# Designing a minibinder for an imm11 family protein from Bacillaceae

Target sequence: MKSEKRLENNEYFIANVLGVIDALNLENSNYSVMDLDGEKIYSVRKYAVSTNKIKYKNVFKLKGDEIPLFVSERFKQLVEESGITGCEFIKIINV

Starting minibinder: NNSNAGDKKGGVYRVRITDPKILAVMRKALAYFKANADKLSKKDKKAAVKKLVDDLRAAGASAAAAQPHKDVLEERGLNYLIVYLKKLLQ

The two are predicted to dock like this:
Amino acid sequence: MKSEKRLENNEYFIANVLGVIDALNLENSNYSVMDLDGEKIYSVRKYAVSTNKIKYKNVFKLKGDEIPLFVSERFKQLVEESGITGCEFIKIINV
Amino acid sequence: NNSNAGDKKGGVYRVRITDPKILAVMRKALAYFKANADKLSKKDKKAAVKKLVDDLRAAGASAAAAQPHKDVLEERGLNYLIVYLKKLLQ
């Protein structure tokens, strides 16, 4: 099947929030890489991100490893203040 | 070294989802990759990763649908987006 199974547009805001940012800091990350036809896909064991590339972003994904979701301190605080559970926040390295 | 009152302005966090619906989507997708990665072209592997991201988003949005009537929204657009994203992550 095609990779088009997504939430419908009946909730306008969904697709507008997440950015994919080329912020993975390879020098400080622990990773393996797979080269798919000239595109690099990373399997990251220890994440480091470049702070200057993610400045002002509250929610984002990393180019090359788009499965995990990353958030700012501000987003984490807002989630904790709201009392909603079901999320765990694991601090990573930001350089 | 996750100590104290960090001097760096704010950390960056990986979000880990403990909601069973989200975890079920993750497990199913990983089983799919395990079973089919050798049969998929490199391009199709990349597309399948993006599909997994979309499925995770949809599973979280399904959980969020139970709360759209809790309308803290107009106070400010950021709060609305944060509430919605929290449900998407669950």
């Amino acid at each position: 099947m095609k990779s088009e199974k997504r939430l419908e547009n009946n909730e306008y805001f969904i697709a507008n929030v997440l950015g994919v940012i080329d912020a993975l800091n390879l020098e400080n990350s622990n990773y393996s890489v797979m080269d798919l036809d000239g595109e690099k896909i990373y399997s990251v064991r220890k994440y480091a991100v470049s702070t200057n590339k993610i400045k002002y972003k509250n929610v984002f994904k990393l180019k090359g490893d788009e499965i995990p979701l990353f958030v700012s301190e501000r987003f984490k605080q807002l989630v904790e203040e709201s009392g909603i559970t079901g999320c765990e926040f694991i601090k990573i390295i930001n350089v | 070294n996750n100590s104290n009152a960090g001097d760096k302005k704010g950390g960056v966090y990986r979000v880990r989802i403990t909601d069973p619906k989200i975890l079920a989507v993750m497990r199913k997708a990983l089983a799919y990759f395990k079973a089919n990665a050798d049969k998929l072209s490199k391009k199709d592997k990349k597309a399948a990763v993006k599909k997994l991201v979309d499925d995770l988003r949809a599973a979280g949005a399904s959980a969020a649908a139970a709360q759209p009537h809790k309308d803290v929204l107009e106070e400010r657009g950021l709060n609305y987006l944060i509430v919605y994203l929290k449900k998407l992550l669950q």

All structures and binding outcomes here are predictions from modelled complexes, not measurements.

## The binder's first strand and its helices

What is the expected outcome of swapping Gly10→Ser and Tyr13→Asp in the starting binder, our initial parent sequence?

Prediction: Probably diminished binding, so the parent stays. Binder Gly10 only grazes the target, but Tyr13, in the first strand, hydrogen-bonds to target Glu73 and packs against it, Lys76, Phe89, Ile90 and Lys91. The candidate has no reliable docked position. Losing the ring and placing a negative charge near Glu73 could explain this, though Ser10 may contribute.

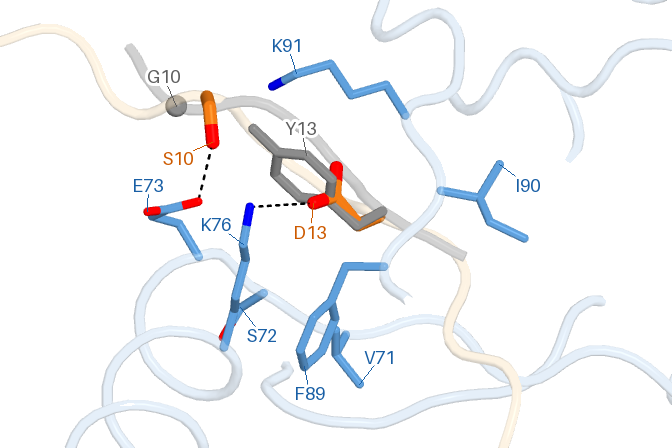
Tyr13→Asp and Gly10→Ser near target Glu73, Lys76 and Phe89, with old side chains gray, new ones orange and target residues blue. In every panel, a dashed line is a polar contact in that particular model; the text follows the consensus of the predictions, so the two can differ.

Does the candidate with Lys50→Arg, Asp55→Glu and Leu89→Lys bind more tightly than the parent?

Prediction: No, about as tightly, and it is set aside. These positions in the binder's second and fourth helices make no lasting target contact before or after, although the binder docks differently.

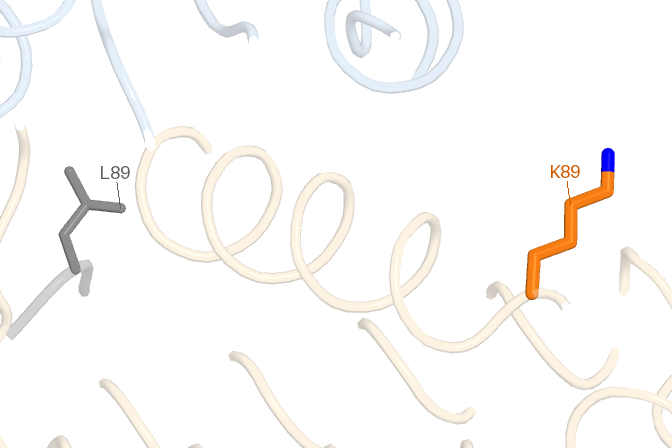
Leu89→Lys, with no target residue close enough to draw.

If we swap in Tyr80→Phe and Tyr84→Phe, does the binder hold on any differently?

Prediction: Not really, so the parent stays. Neither fourth-helix tyrosine has a steady contact. In a different docking arrangement, binder Phe80 meets target Leu78, and Phe84 meets target Val59 and Phe75. These hydrophobic pairings bring no net gain.

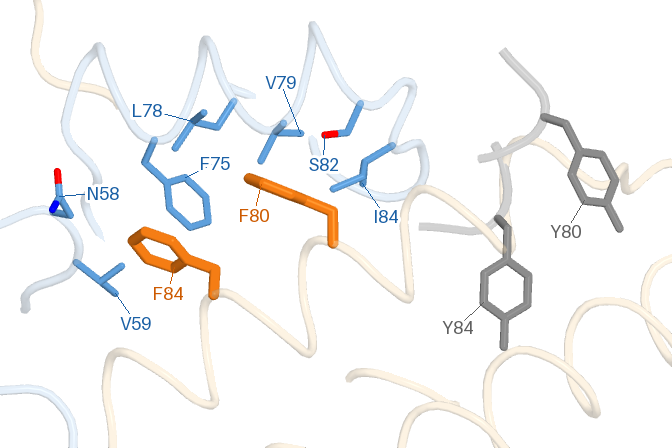
Tyr80→Phe and Tyr84→Phe near target Val59, Phe75 and Leu78.

Would Lys46→Ile with Lys87→Arg make the binder worse or better?

Prediction: Neither, and the swaps are dropped. The binder sits differently, but neither helical position engages the target consistently in either model.

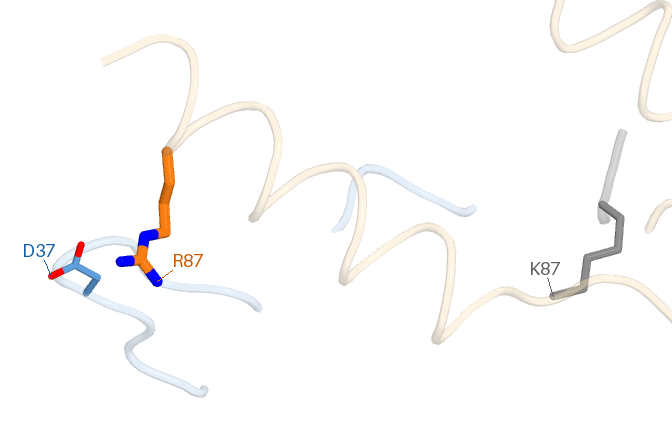
Lys87→Arg near target Asp37.

What is the expected outcome of Ser3→Asn, Asp54→Ala and Leu85→Pro?

Prediction: Probably unchanged binding, so the parent stays. The binder shifts, with no stable target contact from these loop and helix positions before or after. Even a proline, which usually disrupts helices, carries no evident cost in this candidate.

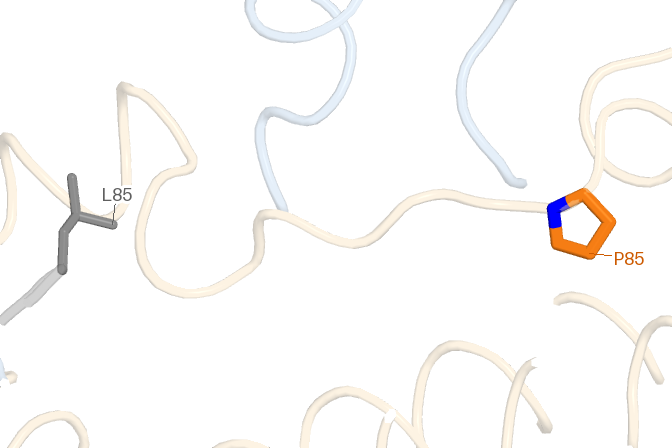
Leu85→Pro, with no target residue close enough to draw.

## Binder position 17 and the third and fourth helices

Does the candidate with Ile17→Pro, Ala63→Pro and Arg76→His bind more tightly than the parent?

Prediction: Yes, far more tightly, and it becomes the parent sequence. The binder shifts, and His76 in its third helix hydrogen-bonds to target Glu39, where Arg76 had no steady partner. Binder Asn79, Tyr80 and Thr18 gain contacts with target Asp37, Glu39 and Cys87, respectively. Position 17 still only brushes the target, and position 63 has no steady contact. The helices appear better seated, but no single swap can be credited.

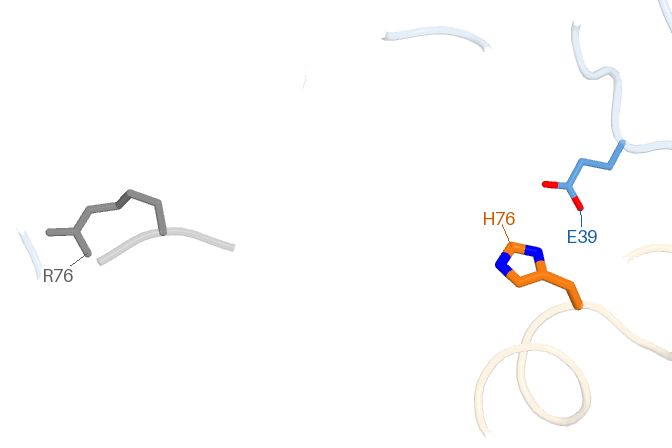
Arg76→His beside target Glu39.

If we swap back Pro17→Ile, does the binder hold on any differently?

Prediction: Yes, it holds on better, and this candidate is the new parent. Both residues just skim target Gly86 and Cys87. However, binder Asp19 gains a backbone hydrogen bond with Gly86, and binder Leu88 now rests on target Ile67. Proline's constrained backbone probably suits the strand's end less well.

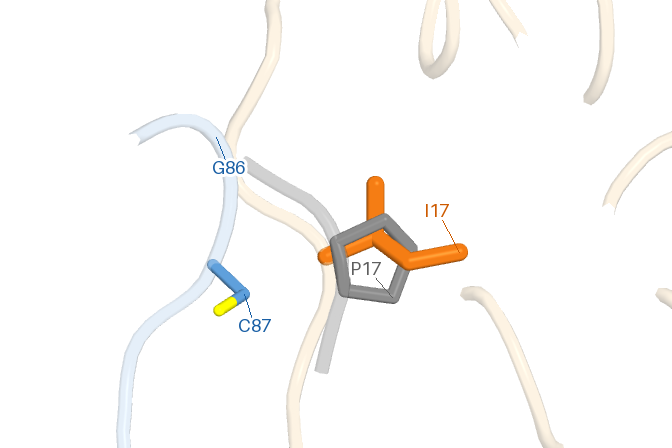
Pro17→Ile beside target Gly86 and Cys87.

Would Tyr84→Phe make the binder worse or better?

Prediction: Neither, so Tyr84 stays. Either ring lies against target Ile67, suggesting that this hydrophobic contact has no need of the hydroxyl.

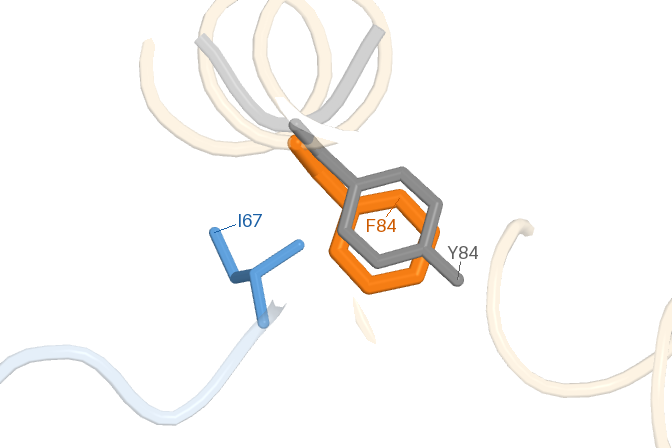
Tyr84→Phe beside target Ile67.

## The binder's strand side chains and their helical partners

What is the expected outcome of Arg16→Gln?

Prediction: Probably diminished binding, so Arg16 stays. Glutamine keeps the backbone hydrogen bond and packing with target Glu88, but loses the salt bridge to it and the contact with target Ile90. Arginine's charge and reach both seem useful here.

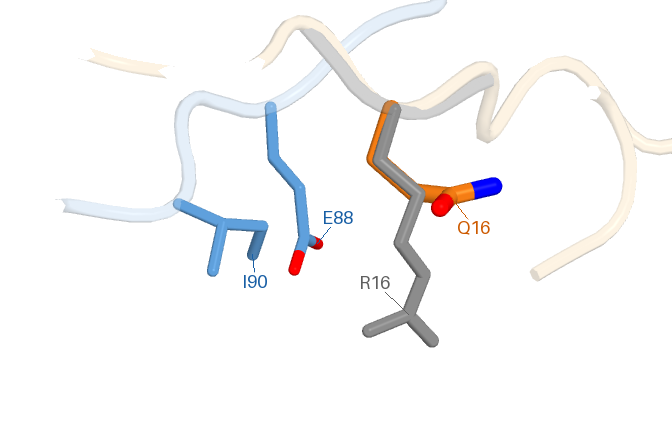
Arg16→Gln beside target Glu88 and Ile90.

Does the candidate with Arg14→Met, Asp19→Glu and Tyr80→Phe bind more tightly than the parent?

Prediction: No, far less tightly, and it is discarded. Binder Met14 keeps arginine's packing on target Tyr47, Pro68 and Phe70 and adds Ile90. Binder Glu19 keeps the backbone bond to target Gly86 but no longer packs there, while Phe80 trades target Glu39 for Ile41. Binder Lys87 moves its hydrogen bond from the backbone of target Tyr42 to Tyr47. These modest changes do not readily explain so large a drop.

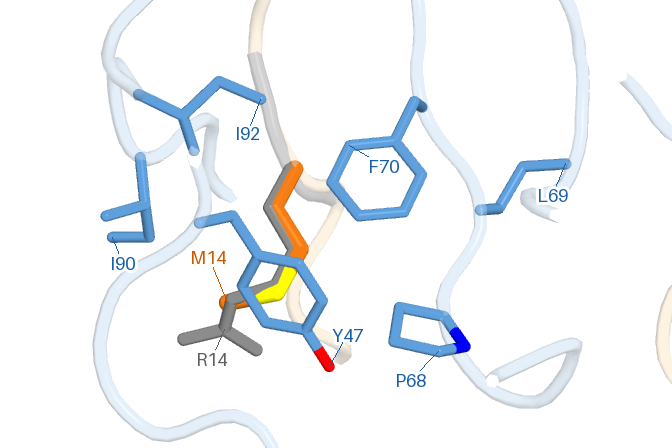
Arg14→Met among target Tyr47, Pro68, Phe70 and Ile90.

If we swap in Tyr13→Phe, does the binder hold on any differently?

Prediction: Not really, so the parent stays. The hydrogen bond to target Glu73 disappears, but the ring keeps all its packing and the backbone still pairs with target Val71. Binder Lys9 also picks up target Thr51. The ring appears to matter more than its hydroxyl.

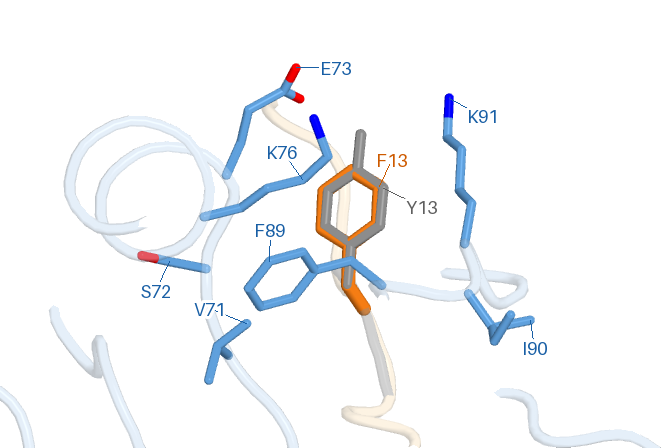
Tyr13→Phe among target Val71, Glu73, Lys76 and Phe89.

Would Arg14→Phe, Arg16→Leu and Leu88→Thr make the binder worse or better?

Prediction: Much worse, and the swaps are dropped. The model finds no dependable placement for this candidate. It removes both arginines that grip the target from the strand, forfeiting the salt bridge to target Glu88, and shrinks the leucine that meets target Ile67. Any of these could contribute.

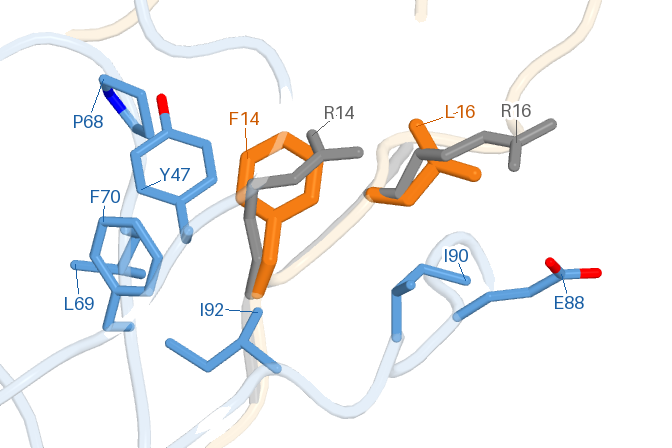
Arg14→Phe and Arg16→Leu near target Tyr47, Phe70, Glu88 and Ile90.

What is the expected outcome of Tyr13→Phe with His76→Arg?

Prediction: Probably improved binding, and both swaps enter the parent sequence. Binder Phe13 again keeps its packing without the hydroxyl's bond. Binder Arg76 turns histidine's hydrogen bond with target Glu39 into a salt bridge, though binder Val83 leaves target Met34. Since Tyr13→Phe alone is neutral, the charge pair is the likelier cause. The starting binder has Arg76 too, without this bridge, so placement appears essential.

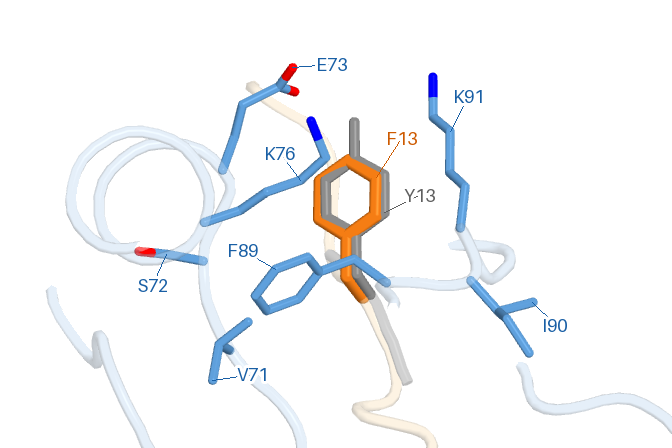
Tyr13→Phe among target Glu73, Lys76, Phe89, Ile90 and Lys91.

Does the candidate with Arg14→Ile and Ile17→Val bind more tightly than the parent?

Prediction: No, less tightly, so the parent stays. Binder Ile14 keeps target Tyr47 and Phe70 but exchanges Pro68 for Ile92, while Val17 remains at the fringe. Binder Val12 gains target Phe70, and binder Lys87 loses its bond to the backbone of target Tyr42. A short, branched side chain may be a poor substitute for arginine, though Val17 could share the blame.

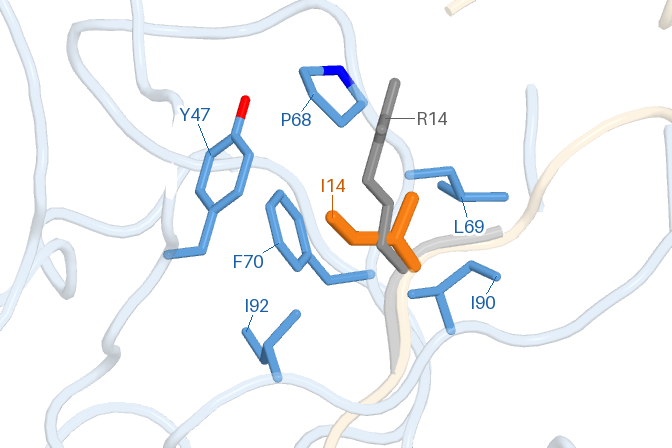
Arg14→Ile among target Tyr47, Pro68, Phe70 and Ile92.

## The binder's helical face, strand and tail

If we swap in Ala65→Leu, Arg76→Met and Tyr80→Ser, does the binder hold on any differently?

Prediction: Yes, it loses much of its hold, and the parent stays. Uncharged Met76 cannot form the salt bridge to target Glu39, and small Ser80 gives up the ring's packing on target Leu36, Ile41 and Ile67. Binder Leu65 gains only a glancing contact with target Leu69. The binder shifts, and its Arg16 stops packing on target Glu88. Losing two helical anchors together is a plausible cause.

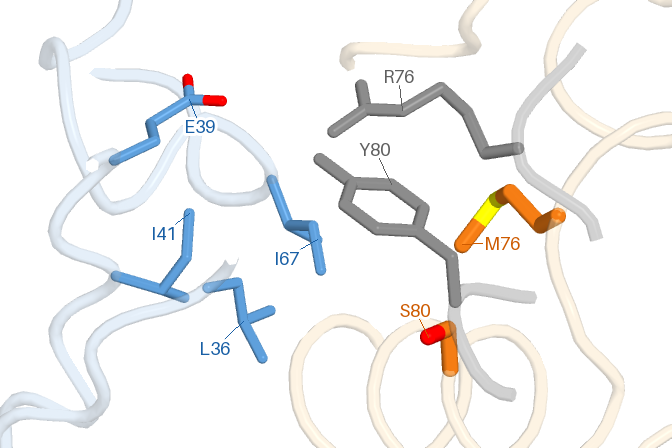
Tyr80→Ser and Arg76→Met near target Leu36, Glu39, Ile41 and Ile67.

Would Ala64→Gly make the binder worse or better?

Prediction: Much worse, so Ala64 stays. Neither residue has a steady target contact, yet the binder shifts. Its Thr18 loses packing and a hydrogen bond with target Cys87, and its Arg76 loses the bridge to target Glu39. Flexible glycine may loosen the third helix and so displace distant contacts.

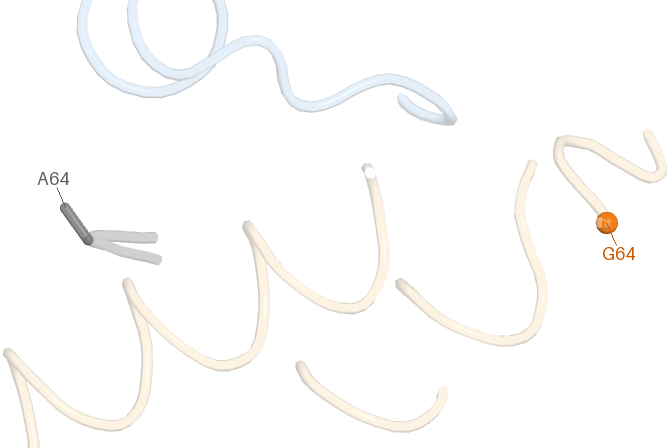
Ala64→Gly, with no target residue close enough to draw.

What is the expected outcome of Arg14→Gln with Tyr84→Glu?

Prediction: Probably greatly diminished binding, and both swaps are dropped. Binder Gln14 loses target Tyr47, and charged Glu84 abandons hydrophobic target Ile67. As the binder shifts, its Val15, Arg16 and Thr18 lose interactions with target Leu69, Glu88 and Cys87, respectively. Strand and helix both suffer, and the swaps' effects cannot be separated.

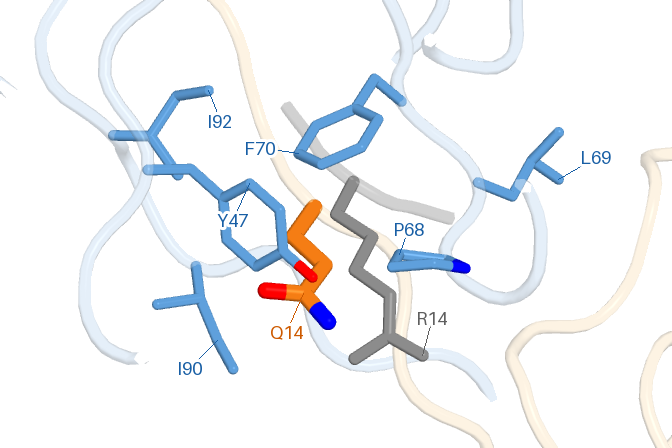
Arg14→Gln near target Tyr47, Pro68 and Phe70.

Does the candidate with Gln90→Trp bind more tightly than the parent?

Prediction: No, about as tightly, so Gln90 stays. At the binder's tail, glutamine merely brushes target Val44, whereas tryptophan lies against target Arg45 and Tyr47. Binder Val83 also regains target Met34. The extra contacts may be too peripheral to matter.

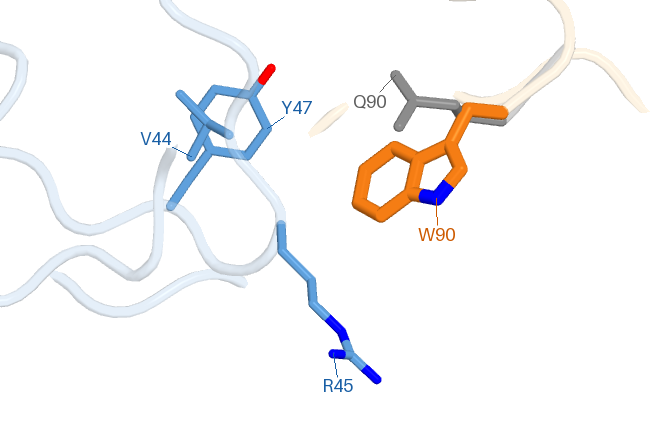
Gln90→Trp near target Val44, Arg45 and Tyr47.

## What this target wants from a binder

The best design overall is the parent established by Tyr13→Phe with His76→Arg: NNSNAGDKKGGVFRVRITDPKILAVMRKALAYFKANADKLSKKDKKAAVKKLVDDLRAAGASPAAAQPHKDVLEERGLNYLIVYLKKLLQ

It is predicted to bind far better than the start, with a confidently modelled interface, yet differs only by Tyr13→Phe and Ala63→Pro. Pro63 may help position the helices, although it is never tested alone.

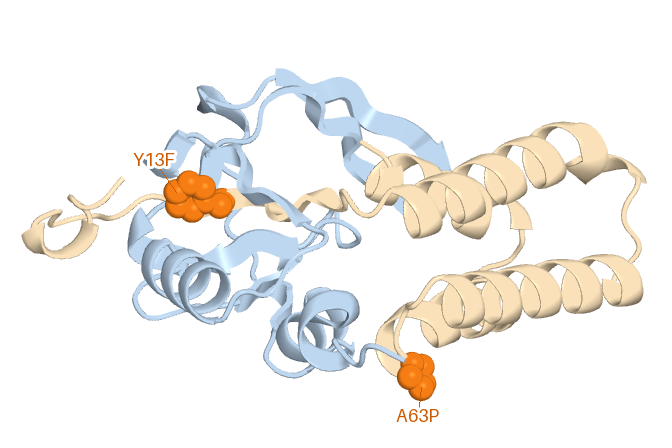
The final complex, with the target pale blue, the binder pale orange and side chains that differ from the start as orange spheres.

The predictions favor a binder strand whose backbone pairs with target residues 69–73 on one side and 86–92 on the other. It carries hydrophobic Val12 and Val15, an aromatic ring at 13, isoleucine rather than proline at 17, and Arg16 facing target Glu88. Arg14 is worth keeping against target Tyr47, Pro68 and Phe70: every candidate replacing it fares worse, though each carries other swaps.

On the binder's helices, they favor Arg76 opposite target Glu39, and rings at 80 and 84 against the hydrophobic patch of target Leu36, Ile41 and Ile67. Binder Leu88 joins that patch, and Lys87 pairs with target Asp65.

The models argue against trading these rings for small or acidic residues, neutralizing the salt bridges, or placing glycine at binder position 64, and they show no reward for extra bulk at the tail.